The target is a tail fiber assembly protein from Bacillus, possibly just one domain of it, and the binder is a 114-residue nanobody.

Target sequence: MNISVYFYDEEGEYTHMDMAPLEFDDNGVQILPENSTTEYPPDLSTDPRFSVEAGKWIPQNPKEPYSSEDYKADVQALRAELEAVREEMKALDVSTLASTVQSQGKRISKVDSELIHMNYYLGVAFPNVKHFFTYN

Starting nanobody: DVQLQESGGGLVQAGGSLRLSCAASGSLSDMFKVGWWRQAPGKEREFVARIKRDGTIRLADSVKGRFTISIDSAENTLALQMNRLKPEDTAVYYCFAIDSSEYWGQGTQVTVSS

The predicted pose of the binder on its target:
């Protein structure tokens, strides 16, 4: 069984993720590759450094806290996108689509009628041919 | 999300030079960290060089003075200039880029004959 492990260099800087076997020593303590941890790092753009003493990743460039003003702006942007999607979906409105399908259905019925009529006359002219047109 | 493709590998005599390039589908200048690792047959991966967004560069001690790492923002490529190559530099060289995630190339073979 393999698990994800996260590696760091001699200065604690994040380097890469890899898979390692899930292994334990005789005391039940997990065996990890050198300079690795199972602690999930924060956003890698924060330049996380692993502190062996603290057993955790310490971001060197933490991101600005997400403010209530940022949240409100994001919600408003998402609402605007949702409204734009609703306007696009209105062109695909089921009732409009149903009218279009009904109109196309009438056009198809007219074509079917003309093909049935043509099959009849071709069948009279060429009585050994079973079908001239097939359609669904 | 970001695709990386290395080029410029090949066979070279000891003391020679090669220039590796890494083309990216996303802006390398916007990445937090970009660089190179290498892996020789039967050995663990080895750090070679990296550039952070703030322009700071780190090179492995084994390549300092011989290798130079740079970004060409206009061409959106990461380069590794390798001079005074030694047989010990023989490896597959991997480009990497890091933003909130890590991205790796498929590697390019560099072989230095004695």
């Amino acid at each position: 069984m393999n698990i994800s492990v996260y590696f760091y260099d001699e200065e604690g800087e994040y380097t890469h993720m890899d898979m390692a076997p899930l292994e334990f020593d005789d005391n039940g303590v997990q065996i990890l590759p050198e300079n690795s941890t199972t602690e999930y790092p924060p956003d890698l753009s924060t330049d996380p450094r692993f502190s062996v003493e603290a057993g955790k990743w310490i971001p060197q460039n933490p991101k600005e806290p997400y403010s209530s003003e940022d949240y409100k702006a994001d919600v408003q942007a998402l609402r605007a996108e949702l409204e734009a999607v609703r306007e696009e979906m209105k062109a695909l409105d089921v009732s409009t689509l149903a009218s279009t399908v009904q109109s196309q259905g009438k056009r198809i019925s007219k074509v079917d009628s003309e093909l049935i009529h043509m099959n009849y006359y071709l069948g009279v002219a060429f009585p050994n041919v079973k079908h001239f047109f097939t359609y669904n | 999300d970001v695709q990386l493709q290395e080029s410029g590998g090949g066979l070279v005599q000891a003391g020679g030079s090669l220039r590796l390039s890494c083309a990216a589908s996303g802006s390398l200048s916007d990445m937090f960290k970009v660089g190179w690792w290498r892996q020789a047959p039967g050995k663990e991966r080895e750090f070679v060089a990296r550039i952070k967004r703030d322009g700071t560069i780190r090179l492995a001690d084994s390549v300092k003075g011989r290798f130079t790492i740079s970004i060409d923002s206009a061409e959106n490529t990461l380069a590794l200039q390798m001079n005074r190559l030694k047989p010990e530099d023989t490896a597959v060289y991997y480009c990497f880029a890091i933003d909130s995630s890590e991205y790796w190339g498929q590697g390019t073979q560099v072989t230095v004959s004695s």

Residues are numbered sequentially along each chain, not by an antibody scheme. The starting site takes in the target's strand and loop residues from D9 to D18, along with a stretch from D43 to R49 that includes the helical L44 and S45. The nanobody meets it with all three CDR loops and some framework, including W37, which rests against target T15 and H16.

All structures and outcomes here are computed rather than measured, with each effect judged by comparing predicted interfaces. Every candidate is made from the best design so far, called the parent.

Q: The binder's F32, in CDR1, lies against target S45 and D47, while S100, in CDR3, only grazes target D43, L44 and S45. Is a candidate with F32V and S100H predicted to be a stronger or weaker binder than the parent?

A: Stronger, and both changes are kept. V32 retains the phenylalanine's partners, while H100 hydrogen-bonds to target D43 and packs against D43 and S45. Binder K33 also gains a salt bridge to target D47. The histidine's longer reach may help, but the changes come together, so neither can take the credit.

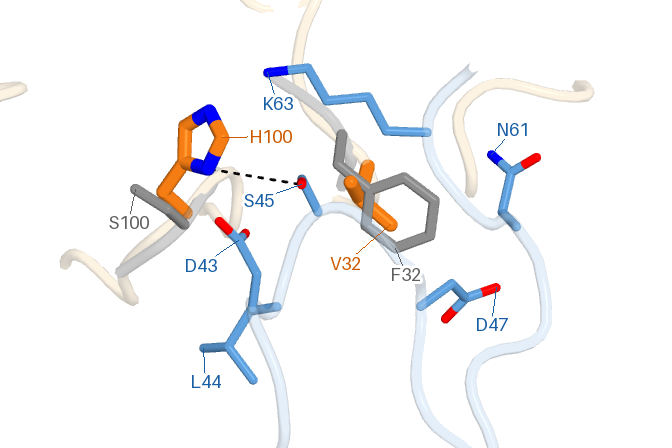
F32V and S100H near target D43, L44, S45 and D47, with old side chains gray, new ones orange and target residues blue. Throughout, dashed lines are the polar contacts of just the one model drawn; a bond that most other predictions lack is treated as absent in the text.

Q: In CDR2, binder R58 forms salt bridges with target D9 and E13 and leans on E11. What is the predicted consequence of R58G for binding?

A: Greatly reduced binding, so the parent stays. The candidate cannot be placed reliably on the target. Glycine offers these acidic residues no positive charge and may also loosen the backbone.

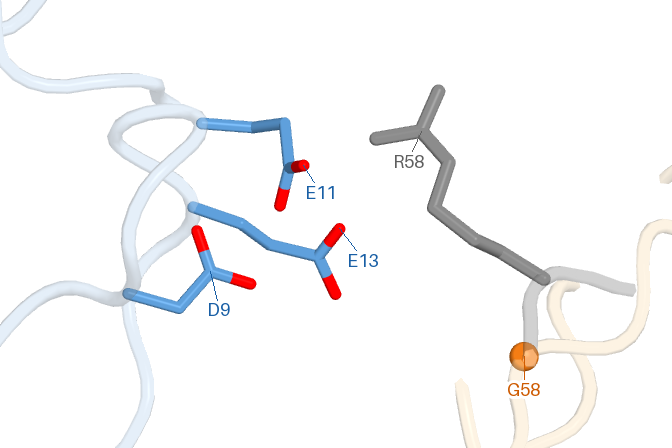
R58G beside target D9, E11 and E13.

Q: R58K replaces the same arginine, next to target D9, E11 and E13, with lysine. Rank it against the parent: which is predicted to bind more strongly?

A: The candidate, which becomes the parent. K58 forms salt bridges with target D9 and E10. The charge survives with a shift in partners, which may suit a site where other binder residues already serve target E13.

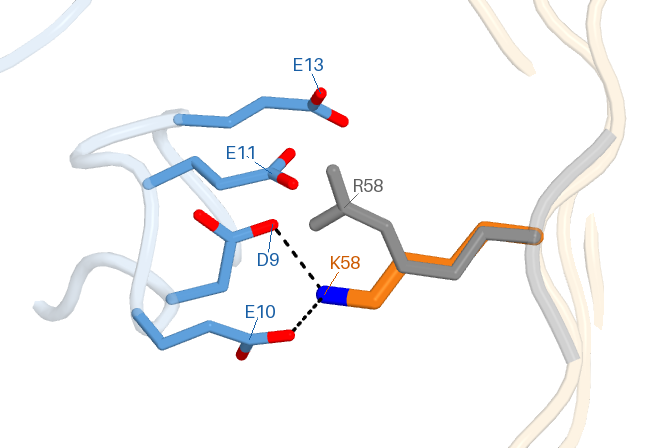
R58K among target D9, E10, E11 and E13.

Q: Binder S101, in CDR3, makes only glancing contact with target L44. What does S101H do to the predicted affinity?

A: Nothing meaningful, and the serine stays. The histidine also just brushes target L44, so its larger ring apparently finds nothing more to hold.

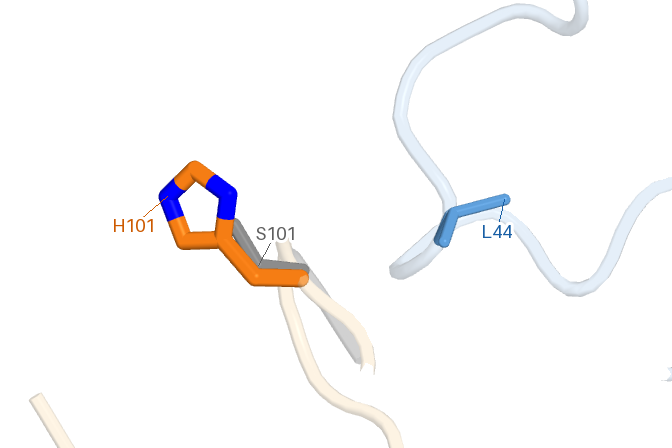
S101H next to target L44.

Q: Binder R50, in CDR2, forms a salt bridge with target E13. True or false: the R50S candidate is expected to bind less tightly than the parent.

A: True, and the change is dropped. S50 has no lasting contact with the target, and binder K33 loses its bridge to target D47. Gains elsewhere, including a bridge from binder K58 to target E11, seem not to make up for the missing charge.

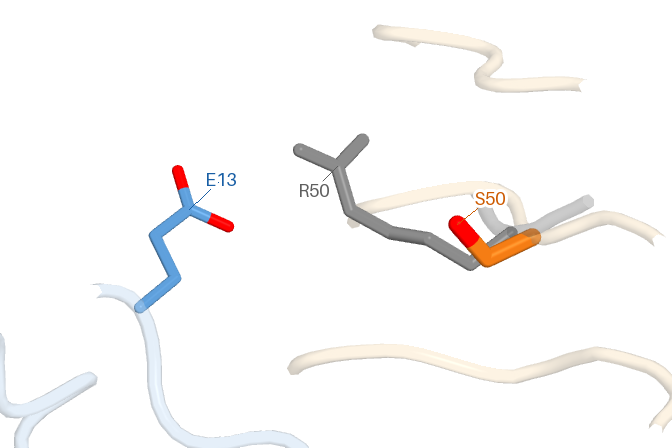
R50S beside target E13.

Q: Binder K52, also in CDR2, pairs with target E13 and D47 but sits near the target's positive R49. Is the target predicted to be bound less tightly after K52D?

A: Yes, far less tightly, so the lysine stays. No dependable binding arrangement emerges. Aspartate might suit target R49, but repulsion from E13 and D47 probably outweighs that.

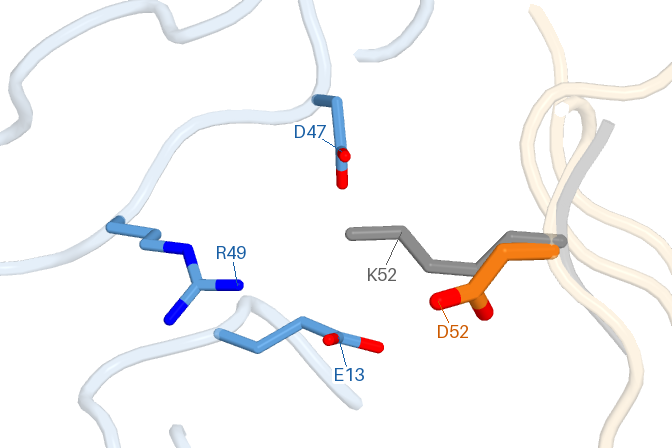
K52D overlaid on the parent's pose, with target E13, D47 and R49.

Q: Binder D99, in CDR3, shares a backbone-to-backbone hydrogen bond with target S45. Is the D99K candidate modelled as a stronger or weaker binder than the parent?

A: Stronger, and it becomes the parent. K99 keeps the backbone bond and lies against target D70, forming a salt bridge. Binder R53 now pairs with target E64, and binder H100 trades its packing on target S45 for E64 and Y66. Reversing the charge appears to bring a further acidic region into the interface.

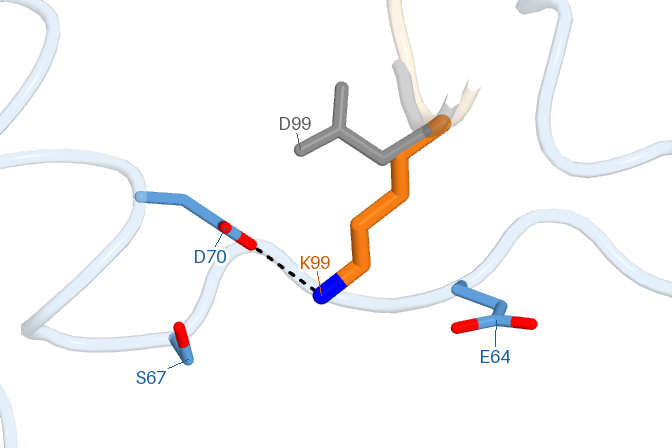
D99K with target E64, S67 and D70, the old binder overlaid on the new pose.

Q: Binder E102, in CDR3, hydrogen-bonds to target Y14 and the backbone of M17, and rests on H16. Summarise the predicted effect of E102Y on binding.

A: Sharply reduced binding, so the glutamate stays. Y102 packs against target Y14 and T15 and bonds to the T15 backbone, but binder I98 loses its packing on target Y14, as does binder H100 on target D43. The ring probably cannot reproduce the glutamate's hydrogen bonds and unsettles its neighbours.

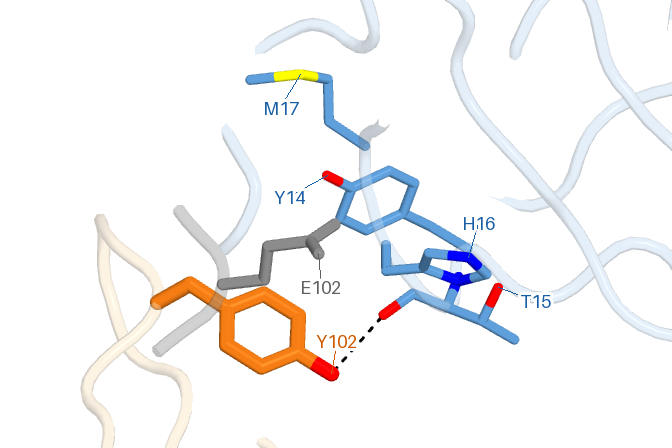
E102Y with target Y14, T15, H16 and M17.

Q: K52A trims the binder lysine that bridges to target E13 and D47 near R49. Which is expected to bind more strongly, candidate or parent?

A: The parent, by a wide margin. A52 makes no stable contact, the nanobody shifts, and the bridges from binder R53 to target E64 and binder K58 to target E10 disappear. Since a neutral residue fares badly here just as an acidic one does, the lysine's attractions seem worth the nearby like charge.

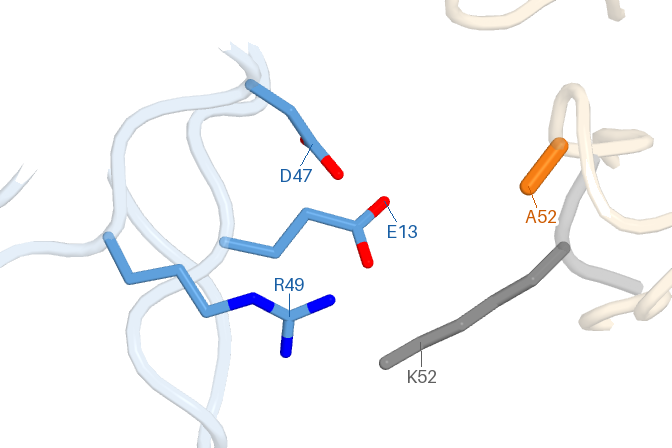
K52A near target E13, D47 and R49.

Q: In the parent that now carries K99, binder S101 still only skims target L44. What does S101H do to the predicted affinity here?

A: It raises it, and the change is kept. H101 hydrogen-bonds to target D74, and the binder's N-terminal D1 gains a backbone hydrogen bond with target Q76, although binder D30 comes near the like-charged target D70. Only D99K separates this parent from the one in which S101H is neutral, so it probably brings the target helix within the histidine's reach.

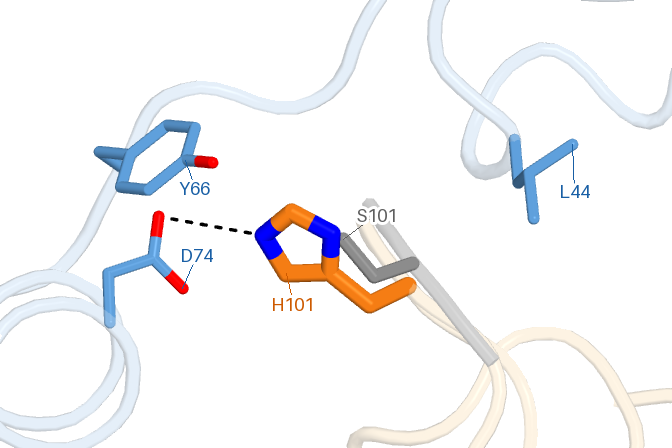
S101H with target L44, Y66 and D74.

Q: Binder R53, in CDR2, forms a salt bridge with target E64. True or false: R53M is predicted to loosen binding relative to the parent.

A: True, and by a lot, so the arginine stays. M53 finds no consistent partner, and binder D1 loses its hydrogen bonds to target A73 and Q76. Methionine is long but neutral, which suggests that the charge is what counts.

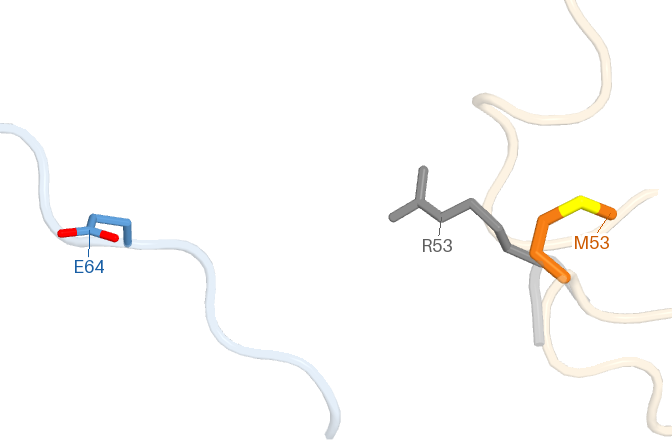
R53M beside target E64.

Q: Binder K58 pairs with target D9 and E10. Will the modelled binding be less tight after K58N?

A: Yes, much less tight, and the parent stands. The candidate has no reliable placement on the target. Asparagine is polar, but probably too short and lacking the charge needed for these carboxylates.

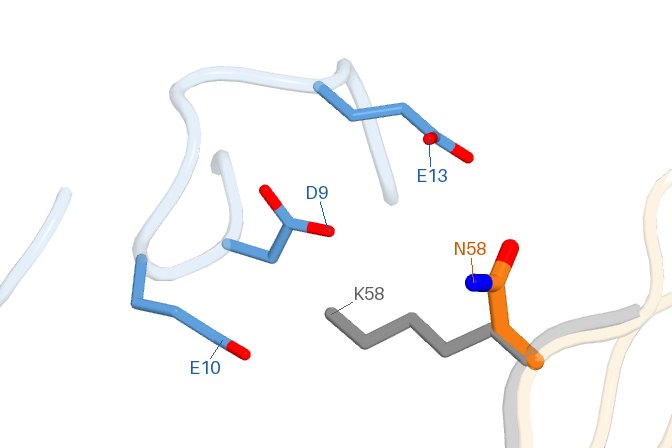
K58N overlaid on the parent's pose, with target D9, E10 and E13.

Q: E102P replaces the binder glutamate that engages target Y14, H16 and M17. Is this candidate predicted to be stronger or weaker than the parent?

A: Far weaker, and it is set aside. P102 rests against target L44 instead, and the bonds from binder D1 to the target helix are lost. Proline's side chain cannot hydrogen-bond, and its rigid ring may also reshape CDR3.

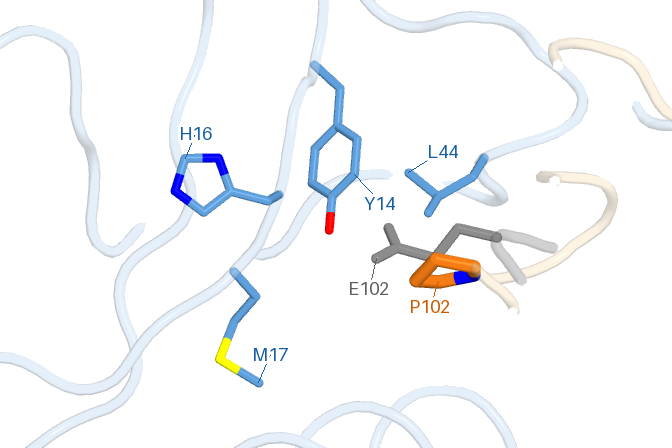
E102P with target Y14, H16, M17 and L44.

Q: E102F puts phenylalanine in place of that same glutamate, beside target Y14, H16 and M17. Summarise the expected consequence for binding.

A: Much reduced binding, and the parent stays. F102 only brushes target Y14, T15 and L44, and binder D1 again loses its hydrogen bonds. Even with aromatic target residues nearby, a ring seems a poor substitute for the carboxylate.

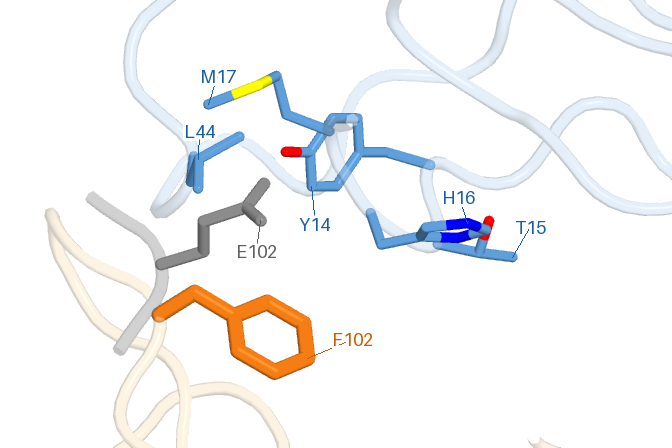
E102F near target Y14, T15, H16, M17 and L44.

Q: Binder H100 hydrogen-bonds to target D43 and nestles among D43, E64, Y66 and D70. Rank H100I against the parent: which has the stronger predicted binding?

A: The parent, by far. I100 makes only faint contact with target D43, L44 and S45, and binder D1 loses its bonds to the helix. This largely acidic niche likely prefers a polar ring that can donate a hydrogen bond to a branched hydrocarbon.

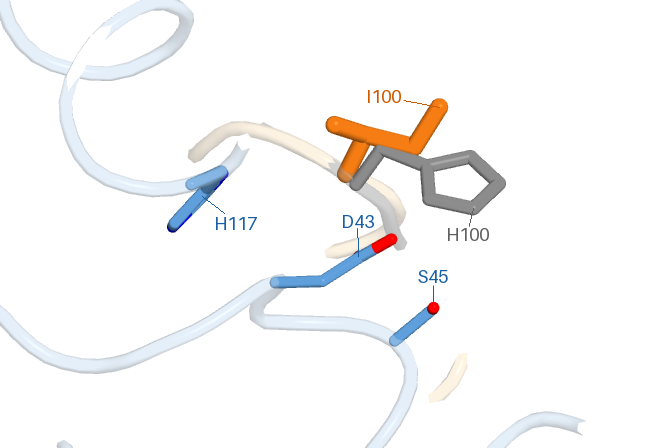
H100I with target D43, S45 and H117, the old binder overlaid on the new pose.

Q: R53Y replaces the binder arginine paired with target E64. What does it do to the computed affinity?

A: It lowers it steeply, so the change is discarded. Y53 settles against target D47 and N61, but the bridge to E64 is gone, along with binder D1's hydrogen bonds. As with methionine, the lost charge is the likely cause, and new packing does not appear to repay it.

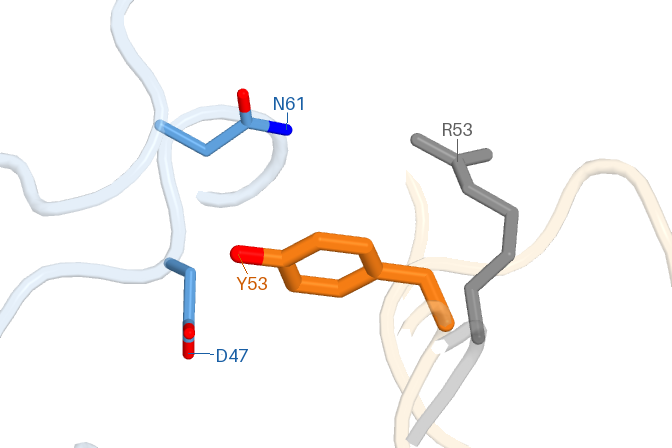
R53Y with target D47 and N61, the old binder overlaid on the new pose.

Q: E102L puts leucine where the binder's glutamate bonds to target Y14 and M17 and touches H16. True or false: this candidate is predicted to bind less tightly than the parent.

A: True, far less tightly, and the glutamate is retained. L102 still lies against target H16, but the hydrogen bonds vanish, both here and at binder D1. Leucine is close to glutamate in size, so filling the space is probably not enough.

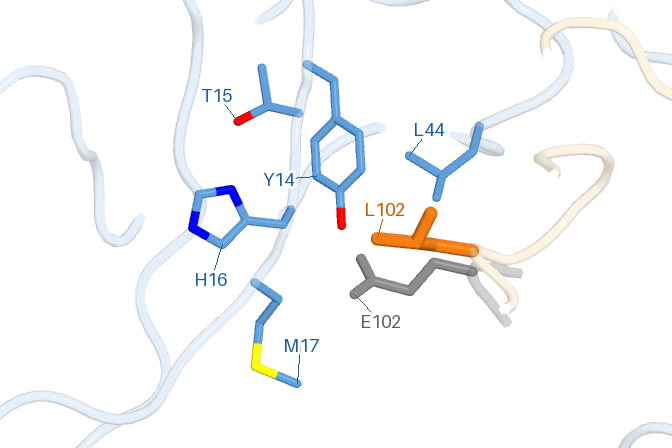
E102L among target Y14, T15, H16, M17 and L44.

Q: Binder R50 bridges to target E13, and binder K58 to target D9 and E10. Is the target expected to be bound less tightly after R50K and K58L together?

A: Yes, much less tightly, and neither change is kept. The prediction gives no trustworthy arrangement of the complex. Losing the charge at binder position 58 would fit the glycine and asparagine results, but neither change is tested alone, so R50K may share the blame.

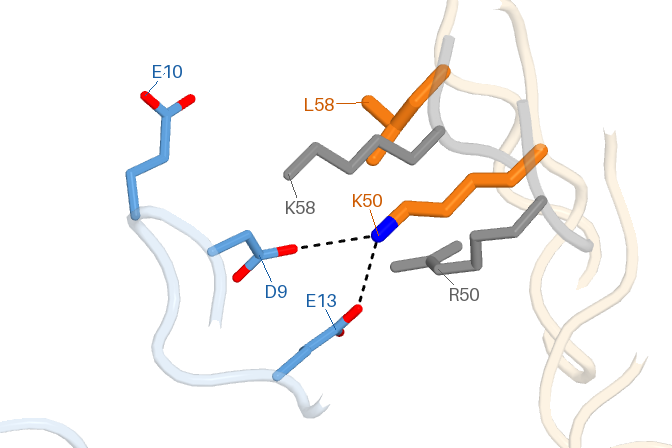
R50K and K58L with target D9, E10 and E13.

The best design overall carries F32V, R58K, D99K, S100H and S101H. It is predicted to bind far better than the starting nanobody, and its interface is modelled with confidence.

Final nanobody: DVQLQESGGGLVQAGGSLRLSCAASGSLSDMVKVGWWRQAPGKEREFVARIKRDGTIKLADSVKGRFTISIDSAENTLALQMNRLKPEDTAVYYCFAIKHHEYWGQGTQVTVSS

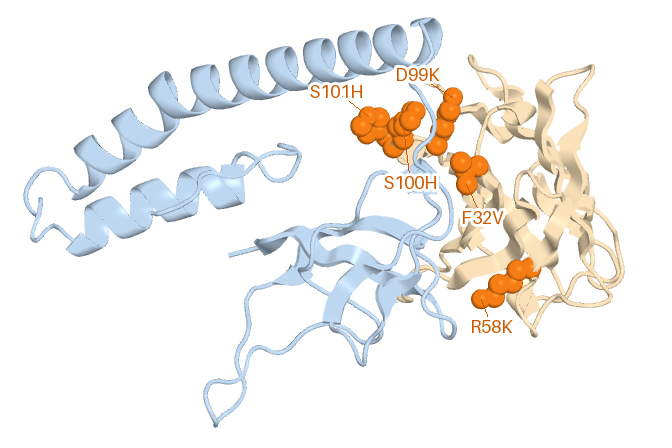
The whole final complex, with the target pale blue, the binder pale orange and side chains that differ from the start as orange spheres.

The predictions favor a binder that meets this target's acidic surface with well-placed positive charges. In CDR2, that means R50 for target E13, K52 for target E13 and D47, R53 for target E64, and a basic residue at position 58, where lysine reaches target D9 and E10 and outperforms arginine. Binder K33, W37 and I98 add salt bridges or packing, but are never varied, so their importance is untested.

In CDR3, the predictions favor lysine at 99 for target D70, histidine at 100 for the niche around target D43, and, once K99 is present, histidine at 101 for target D74. Binder position 102 does best with glutamate, whose hydrogen bonds to target Y14 and the M17 backbone are reproduced by none of the replacements tried. The changes to avoid are those that neutralise or reverse the CDR2 charges, or that trade the hydrogen-bonding side chains of binder H100 and E102 for hydrophobic bulk.